# Designing a minibinder against an S26 family signal peptidase

A tryptophan on a β-strand is the landmark of this site on an S26 family signal peptidase from Alphaproteobacteria. The starting 64-residue minibinder pairs one of its own strands with that strand and lays helix side chains against the ring. All structures and outcomes here come from computation, with nothing measured at the bench.

Target: MSRRPFIALALGGVGCALLAWRPAPPRLMWNTTSSVPIGAYWLRPPGALRVGDIVAVDPPPPVARWLATRGLLPAGVPLLKPVAGLPGQVVCRTRDLVTIDGQPIGQARQRDRLGRPLPRWSGCHRLAQDELFLMNAQAPASFDGRYFGVTRRADVLARAERLGASGDDGLRAGGRP

Starting binder: MVKVFYLKEFNPSNEEEIRELVREMLREHREVKRKNPSSGVIFVFPGLTPDQARKLVKIMEELR

A model of the two together, with the target as the first chain:
């Protein structure tokens, strides 16, 4: 009995769409995909961001469609990625190498594991006050800013704090200002 | 391939309801991984309080 509402409610009706327009992001996400460490994430207002913070973003329609058609993330689901670059920093992609302020942070691939071409950009970009660069340097297979370029701050729904066995500082009121 | 479960109406009133949910979450996670190890699941909880979320995480660690 109680399981049917849990499983059958993969939805958002018209009324839910109106409520979803408010700035309150989902509270908790449990993620087992490979783009960030597997675990539970508590979603808080973004506030001031730091390199290494994980954010939940609403990807722009072309990116969202690209992810959905490849089965990487269904439409309407926030994308979790770490912040690698902040306003004022210079992000470059030269061929496959990605740098921030001249420091190499990782490589892009030309094709995914099925041989399909991955998006490319090139050149250098100084991040504006409303821009971030999202990239998981620890995950060579991550589909992030090395392919999609910069992320607008307006597309950031939340800062995501990973919950662990040793602590849950992300659940405390205020956490980090 | 990613499966997503959006649990808008889940508002547990006691720990046993959270525990049953976690059993179902872990069961679904294992089934998805069994069929395709490169797949994953995402569970989204828009309405949980911090106390409910702490209990859910603690129970997830207990039942893993």
């Amino acid at each position: 009995m109680s399981r049917r509402p849990f499983i059958a409610l993969a939805l958002g009706g018209v009324g839910c769409a109106l409520l979803a327009w408010r700035p309150a992001p989902p509270r908790l996400m449990w993620n087992t995909t490979s783009s960030v460490p597997i675990g539970a994430y508590w979603l808080r207002p973004p506030g001031a961001l730091r390199v290494g913070d994980i954010v939940a973003v609403d990807p722009p329609p072309p990116v969202a469609r690209w992810l959905a058609t490849r089965g990487l993330l269904p439409a309407g689901v926030p994308l979790l990625k770490p912040v690698a670059g902040l306003p004022g920093q210079v992000v470059c992609r030269t061929r496959d190498l990605v740098t921030i302020d001249g420091q190499p942070i990782g490589q892009a691939r030309q094709r995914d594991r099925l041989g399909r071409p991955l998006p490319r950009w090139s050149g250098c970009h100084r991040l504006a006050q409303d821009e971030l660069f999202l990239m998981n340097a620890q995950a060579p297979a991550s589909f992030d800013g090395r392919y999609f370029g910069v992320t607008r701050r307006a597309d950031v729904l939340a800062r995501a704090e990973r919950l662990g066995a040793s602590g849950d500082d992300g659940l405390r009121a205020g956490g980090r200002p | 391939m990613v499966k997503v479960f959006y649990l808008k109406e889940f508002n547990p009133s006691n720990e046993e309801e959270i525990r049953e949910l976690v059993r179902e979450m872990l069961r679904e996670h294992r089934e998805v991984k069994r069929k395709n190890p490169s797949s994953g699941v995402i569970f989204v909880f828009p309405g949980l309080t911090p106390d409910q979320a702490r209990k859910l995480v603690k129970i997830m660690e207990e039942l893993r």

Each design is compared with the parent sequence, meaning the best one so far. Changes always refer to the binder.

## 1. E24Q and L26N

With E24Q and L26N in the first helix, the design ranks about the same. Position 24 loses its faint contact with the target's Arg3. Leu26 rests against target Trp30, which the polar Asn only grazes. Other binder residues also cover that ring, perhaps cushioning the loss. Neither change is kept.

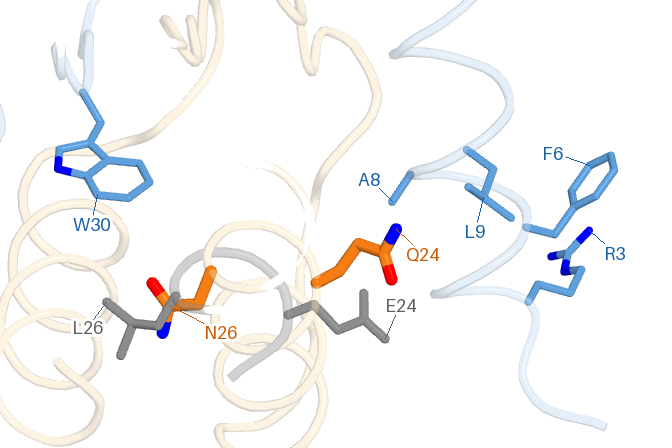
E24Q and L26N near target Arg3 and Trp30, with old side chains in gray, new ones in orange and target residues in blue. Each close-up shows one of several predicted models, with close polar atoms joined by dashes; the text follows the consensus of the predictions, so the two can differ.

## 2. V4W and L21M

V4W and L21M leave the ranking essentially unchanged. Val4, on the first strand, sits against the target's Pro74 and Val77, while Leu21 in the first helix has no consistent contact. Neither replacement is placed reliably, so the contacts offer no explanation. The parent sequence stays.

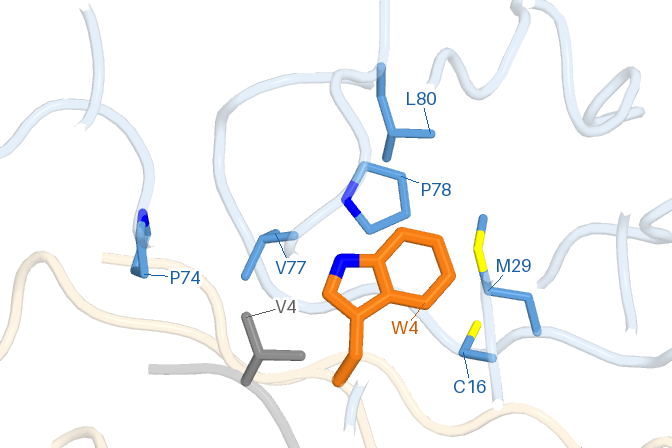
V4W beside target Pro74, Val77 and Pro78.

## 3. P46S and P50L

The design carrying P46S and P50L ranks far better. Pro46, just past the second strand, only skims the target, whereas Ser lies against target Ala24 and hydrogen-bonds to its backbone. In the second helix, Leu50 keeps proline's contact with target Trp42 and also reaches Leu163. Binder Ile42 additionally meets target Asn31 and Val77.

Serine can donate a hydrogen bond that proline cannot, and leucine extends farther over a hydrophobic patch, so either could be responsible. Both enter the parent sequence.

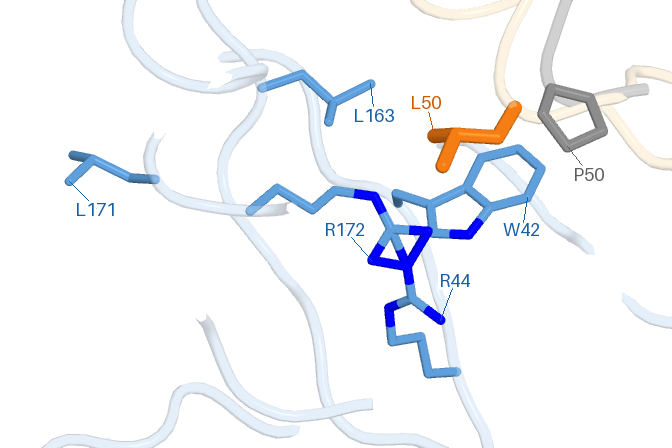
P50L with target Trp42, Leu163 and Leu171.

## 4. R64Q

R64Q, at the C-terminus, makes no real difference to the ranking. Arg has no stable contact here, and Gln merely brushes target Trp30. Binder His29 gains contact with that ring while Ile42 loses target Asn31. The terminus seems peripheral, and Arg is retained.

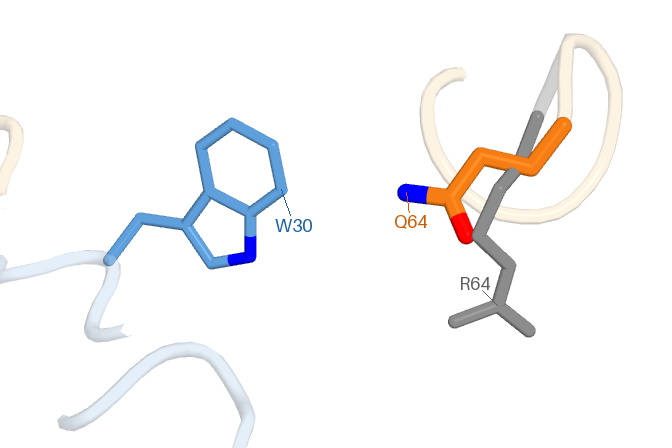
R64Q and target Trp30, with the old binder overlaid on the new pose.

## 5. L56F and V57A

Combining L56F and V57A in the second helix gives a similar ranking. Leu56 only just reaches the target's Leu28, while Phe lies against Leu28, Trp30 and Ala40. Ala57 still meets target Leu163, as Val does. Binder Val2 also picks up a backbone hydrogen bond to target Gly71. More contact evidently need not mean a better design, and the pair is dropped.

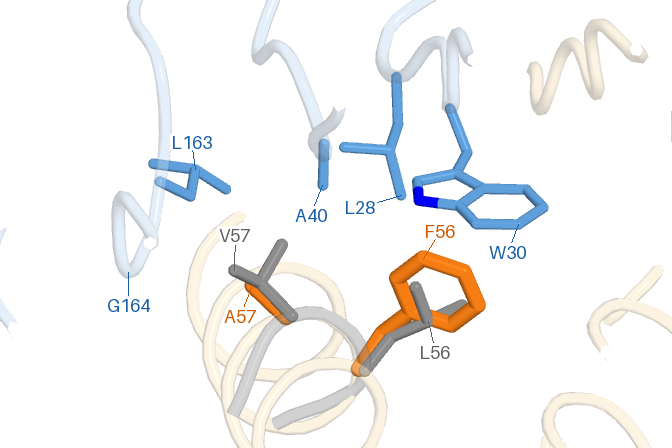
L56F and V57A near target Leu28, Trp30, Ala40 and Leu163, with the old binder overlaid on the new pose.

## 6. V41T and M60I

V41T with M60I ranks level with the parent sequence. Val41, on the second strand, makes backbone hydrogen bonds to target Thr32 and packs against it. The similarly shaped Thr keeps those bonds and trades the packing for another hydrogen bond. In the second helix, Ile60 contacts target Trp30 as Met does. The pose shifts, but both conservative swaps appear tolerated. Neither is carried forward.

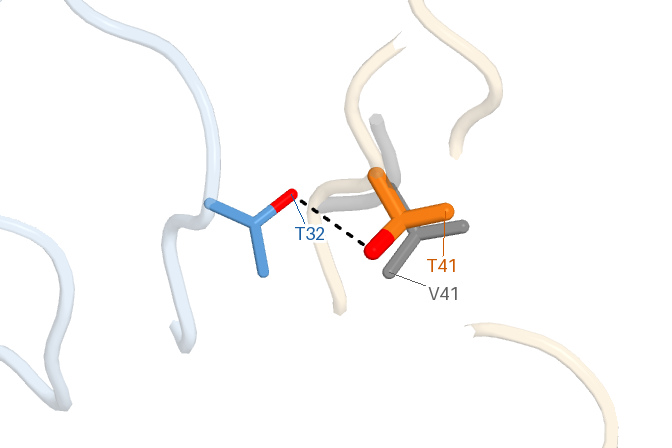
V41T beside target Thr32, with the old binder overlaid on the new pose.

## 7. V2L and H29Q

This design, with V2L and H29Q, ranks worse. Near the N-terminus, Leu2 adds target Leu73 to valine's contacts with Thr33 and Pro74. Gln29, in the first helix, stays against target Thr32 like His. The losses lie along the binder's second strand, where Val41 stops packing against Thr32 and Ile42 lets go of Asn31 and Thr33. Looser strand packing may explain the drop, though either change could cause it. Both are discarded.

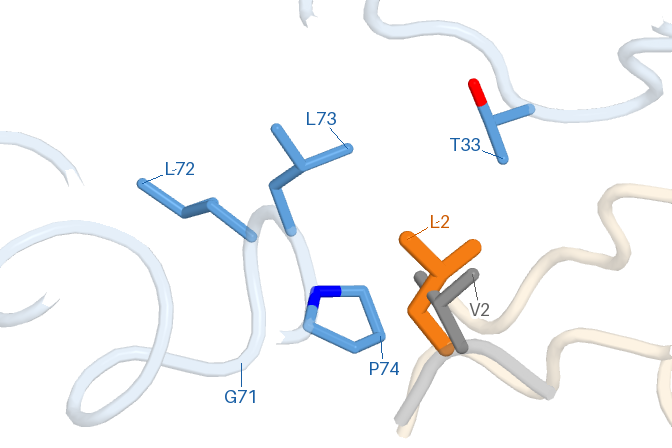
V2L among target Thr33, Leu73 and Pro74.

## 8. V44I

V44I alone ranks better. On the second strand, Val and Ile both contact the target's Pro26 and Met29. Isoleucine keeps the β-branching that suits a strand and adds one carbon, which plausibly fills this hydrophobic spot more fully. The gain comes even though binder Ile42 loses touch with target Val77. Ile44 joins the parent sequence.

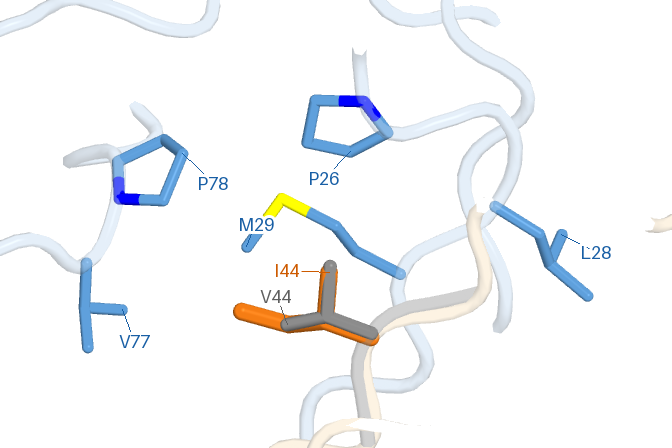
V44I next to target Pro26 and Met29.

## 9. H29L

The ranking holds steady with H29L. His29 touches both Trp30 and Thr32 of the target, and Leu keeps only Thr32. Elsewhere, binder Val41 loses its packing against Thr32 and Leu48 settles against target Leu28. The histidine ring does not look essential, but leucine offers no advantage, so His remains.

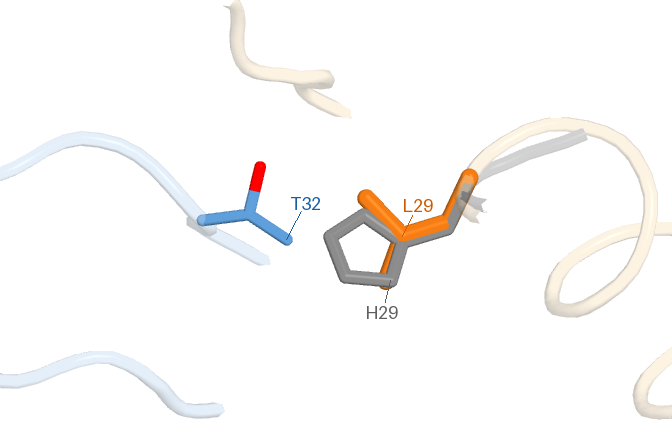
H29L by target Thr32, with the old binder overlaid on the new pose.

## 10. K8R and V57A

Together, K8R and V57A rank better. Lys8, in a loop, makes no lasting contact, and Arg only grazes target Pro23. Ala57 keeps the contact with target Leu163. Binder Val41 now reaches Trp30, and binder Arg54 meets Leu163, although it also comes near the like-charged target Arg44.

A smaller residue at 57 might let the helix settle closer. However, V57A brings no gain alongside L56F in design 5, so it cannot be credited alone. Both changes are kept.

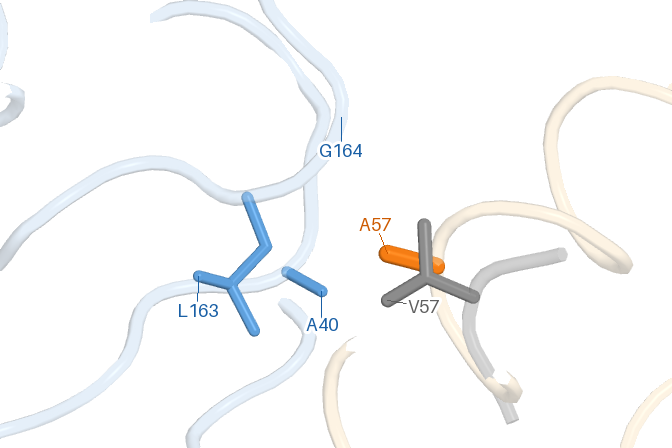
V57A facing target Ala40, Leu163 and Gly164.

## 11. V2H, E9D and L48I

The combination of V2H, E9D and L48I ranks better. Val2 contacts target Thr33, Leu72 and Pro74, with a backbone hydrogen bond to Gly71. His2 instead lies against Thr33 and Leu73 and bonds to the backbone of Leu72, which binder Met1 now touches too. Position 9 has no regular contact as either Glu or Asp. In the loop before the second helix, Ile48 rests firmly on target Leu28, where Leu has only glancing contact.

The rearranged N-terminus and the firmer loop packing are both plausible contributors. All three changes pass into the parent sequence.

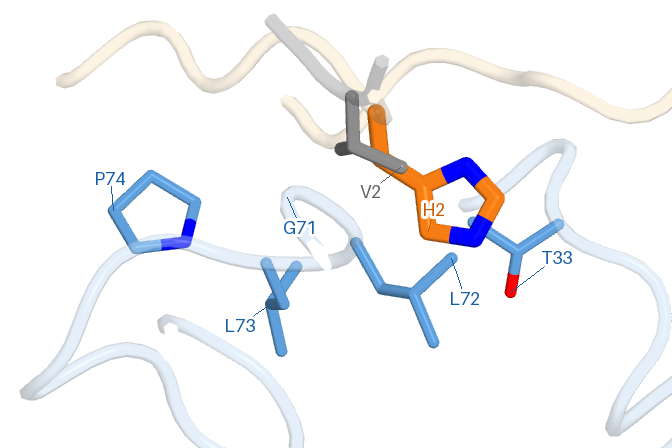
V2H along target Thr33, Leu72, Leu73 and Pro74.

## 12. I42V and I48T

I42V plus I48T ranks worse. Ile42 presses against target Thr33, but the shorter Val only skims the stretch from Met29 to Thr33. Thr48 gives up target Leu28 and touches Trp42 instead. Each change removes hydrophobic bulk from the interface, which is a likely cause, though their shares cannot be separated. Both isoleucines stay.

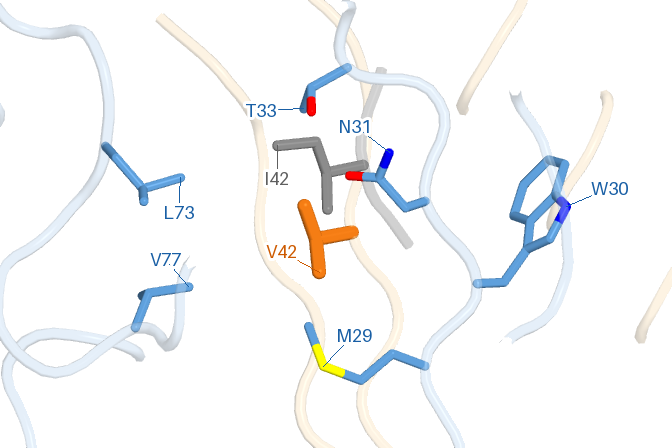
I42V across from target Met29, Asn31 and Thr33.

## 13. S38D and F45Y

With S38D and F45Y, the design ranks worse. In the loop before the second strand, Ser38 hydrogen-bonds to target Arg113, and Asp replaces this with a salt bridge. Tyr45 preserves phenylalanine's backbone bonds to target Arg27 and Leu28 and its packing on Leu28.

The contacts do not explain the decline. Tyrosine's hydroxyl may be poorly accommodated, or the salt bridge may not repay the cost of stripping water from the charges. Neither change is adopted.

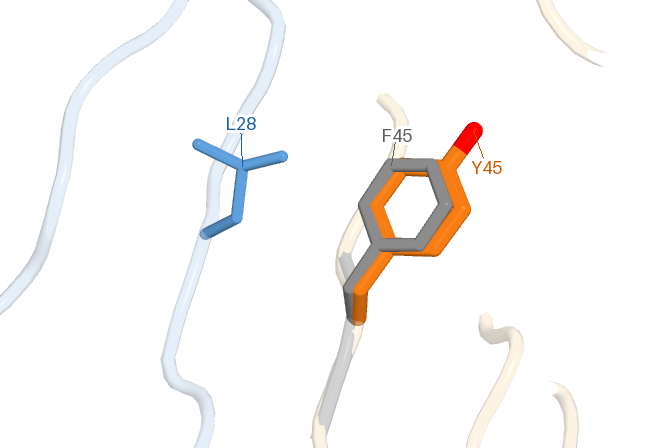
F45Y against target Leu28.

## 14. Y6L and V41Y

Y6L and V41Y produce a design that ranks far worse. Tyr6, on the first strand, lightly touches target Gly76 and Val77, and Leu loses that contact. Tyr41 keeps the backbone bonds to target Thr32 but loses valine's packing against Trp30 and Thr32. Binder Leu26 also leaves Trp30, and His2 loses target Leu72 and Leu73.

Since Thr is tolerated at 41, the large ring may simply not fit, although Y6L could contribute. The parent sequence is unchanged.

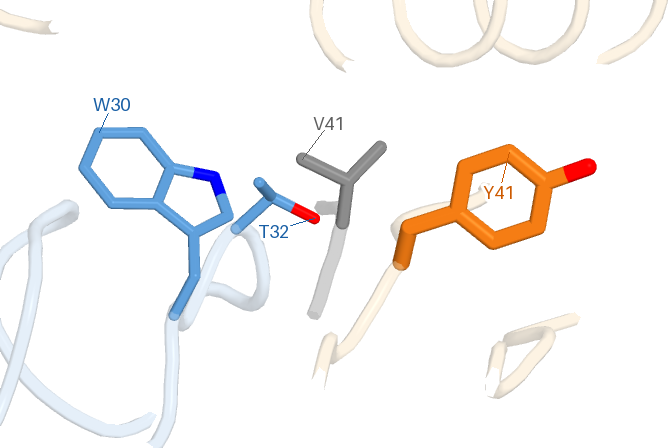
V41Y near target Trp30 and Thr32.

## 15. L50M and L56M

Introducing L50M and L56M in the second helix gives a design that ranks worse. Met50 contacts target Trp42 as Leu does. Leu56 sits against target Leu28 in the parent sequence, and Met hardly reaches it. Flexible, unbranched methionine may fit these surfaces less snugly. Both leucines are retained.

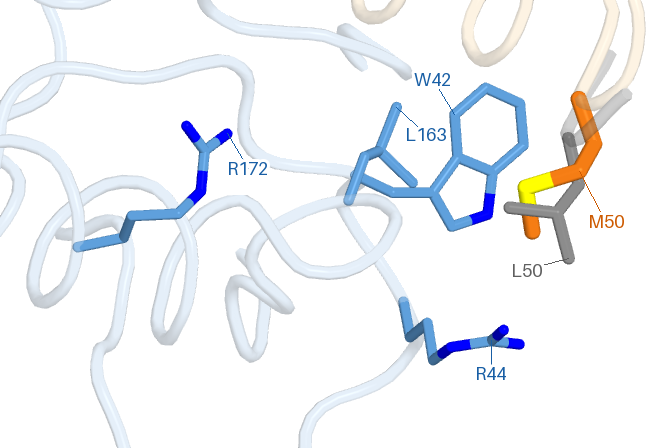
L50M beside target Trp42 and Leu163.

## What this target wants

The best overall is design 11, which carries V2H, K8R, E9D, V44I, P46S, L48I, P50L and V57A. It ranks far better than the start, and its interface is predicted with confidence.

Final binder: MHKVFYLRDFNPSNEEEIRELVREMLREHREVKRKNPSSGVIFIFSGITLDQARKLAKIMEELR

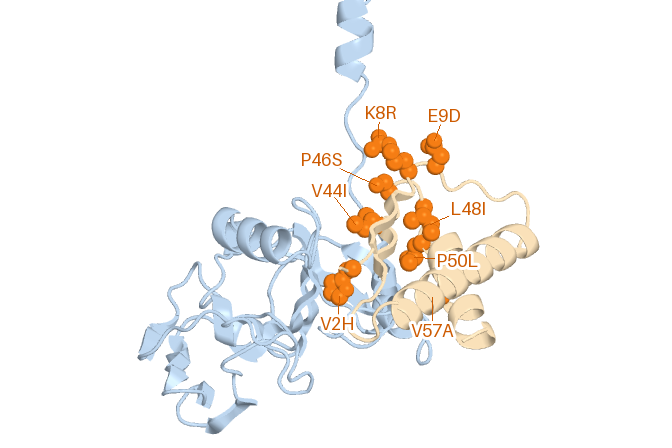
The final complex, with the target in pale blue, the binder in pale orange and side chains that differ from the start as orange spheres.

The predictions favor a binder strand whose positions 41, 43 and 45 make backbone hydrogen bonds along target Arg27 to Thr32. Its side chains are best kept compact at 41 (Val or Thr), with Ile at 42 and 44 and Phe at 43 and 45. Ile44 is the only gain traced to a single change.

Around that strand, the models favor hydrophobic cover. Binder Met25, Leu26, Phe43 and Met60 shelter target Trp30, Ile48 and Leu56 meet Leu28, Leu50 meets Trp42, and Ala suffices against Leu163. At the edges, Ser46 and Ser38 supply hydrogen bonds to the target's Ala24 backbone and Arg113, while the backbone of His2 bonds to Leu72.

The predictions argue against the tested pairs that bring a bulky ring to 41, less hydrophobic bulk to 42 and 48, or methionine to 50 and 56. The same holds for Leu2 with Gln29 and Asp38 with Tyr45. Each warning applies to the pair, and an added contact, even a salt bridge, is no guarantee of stronger predicted binding.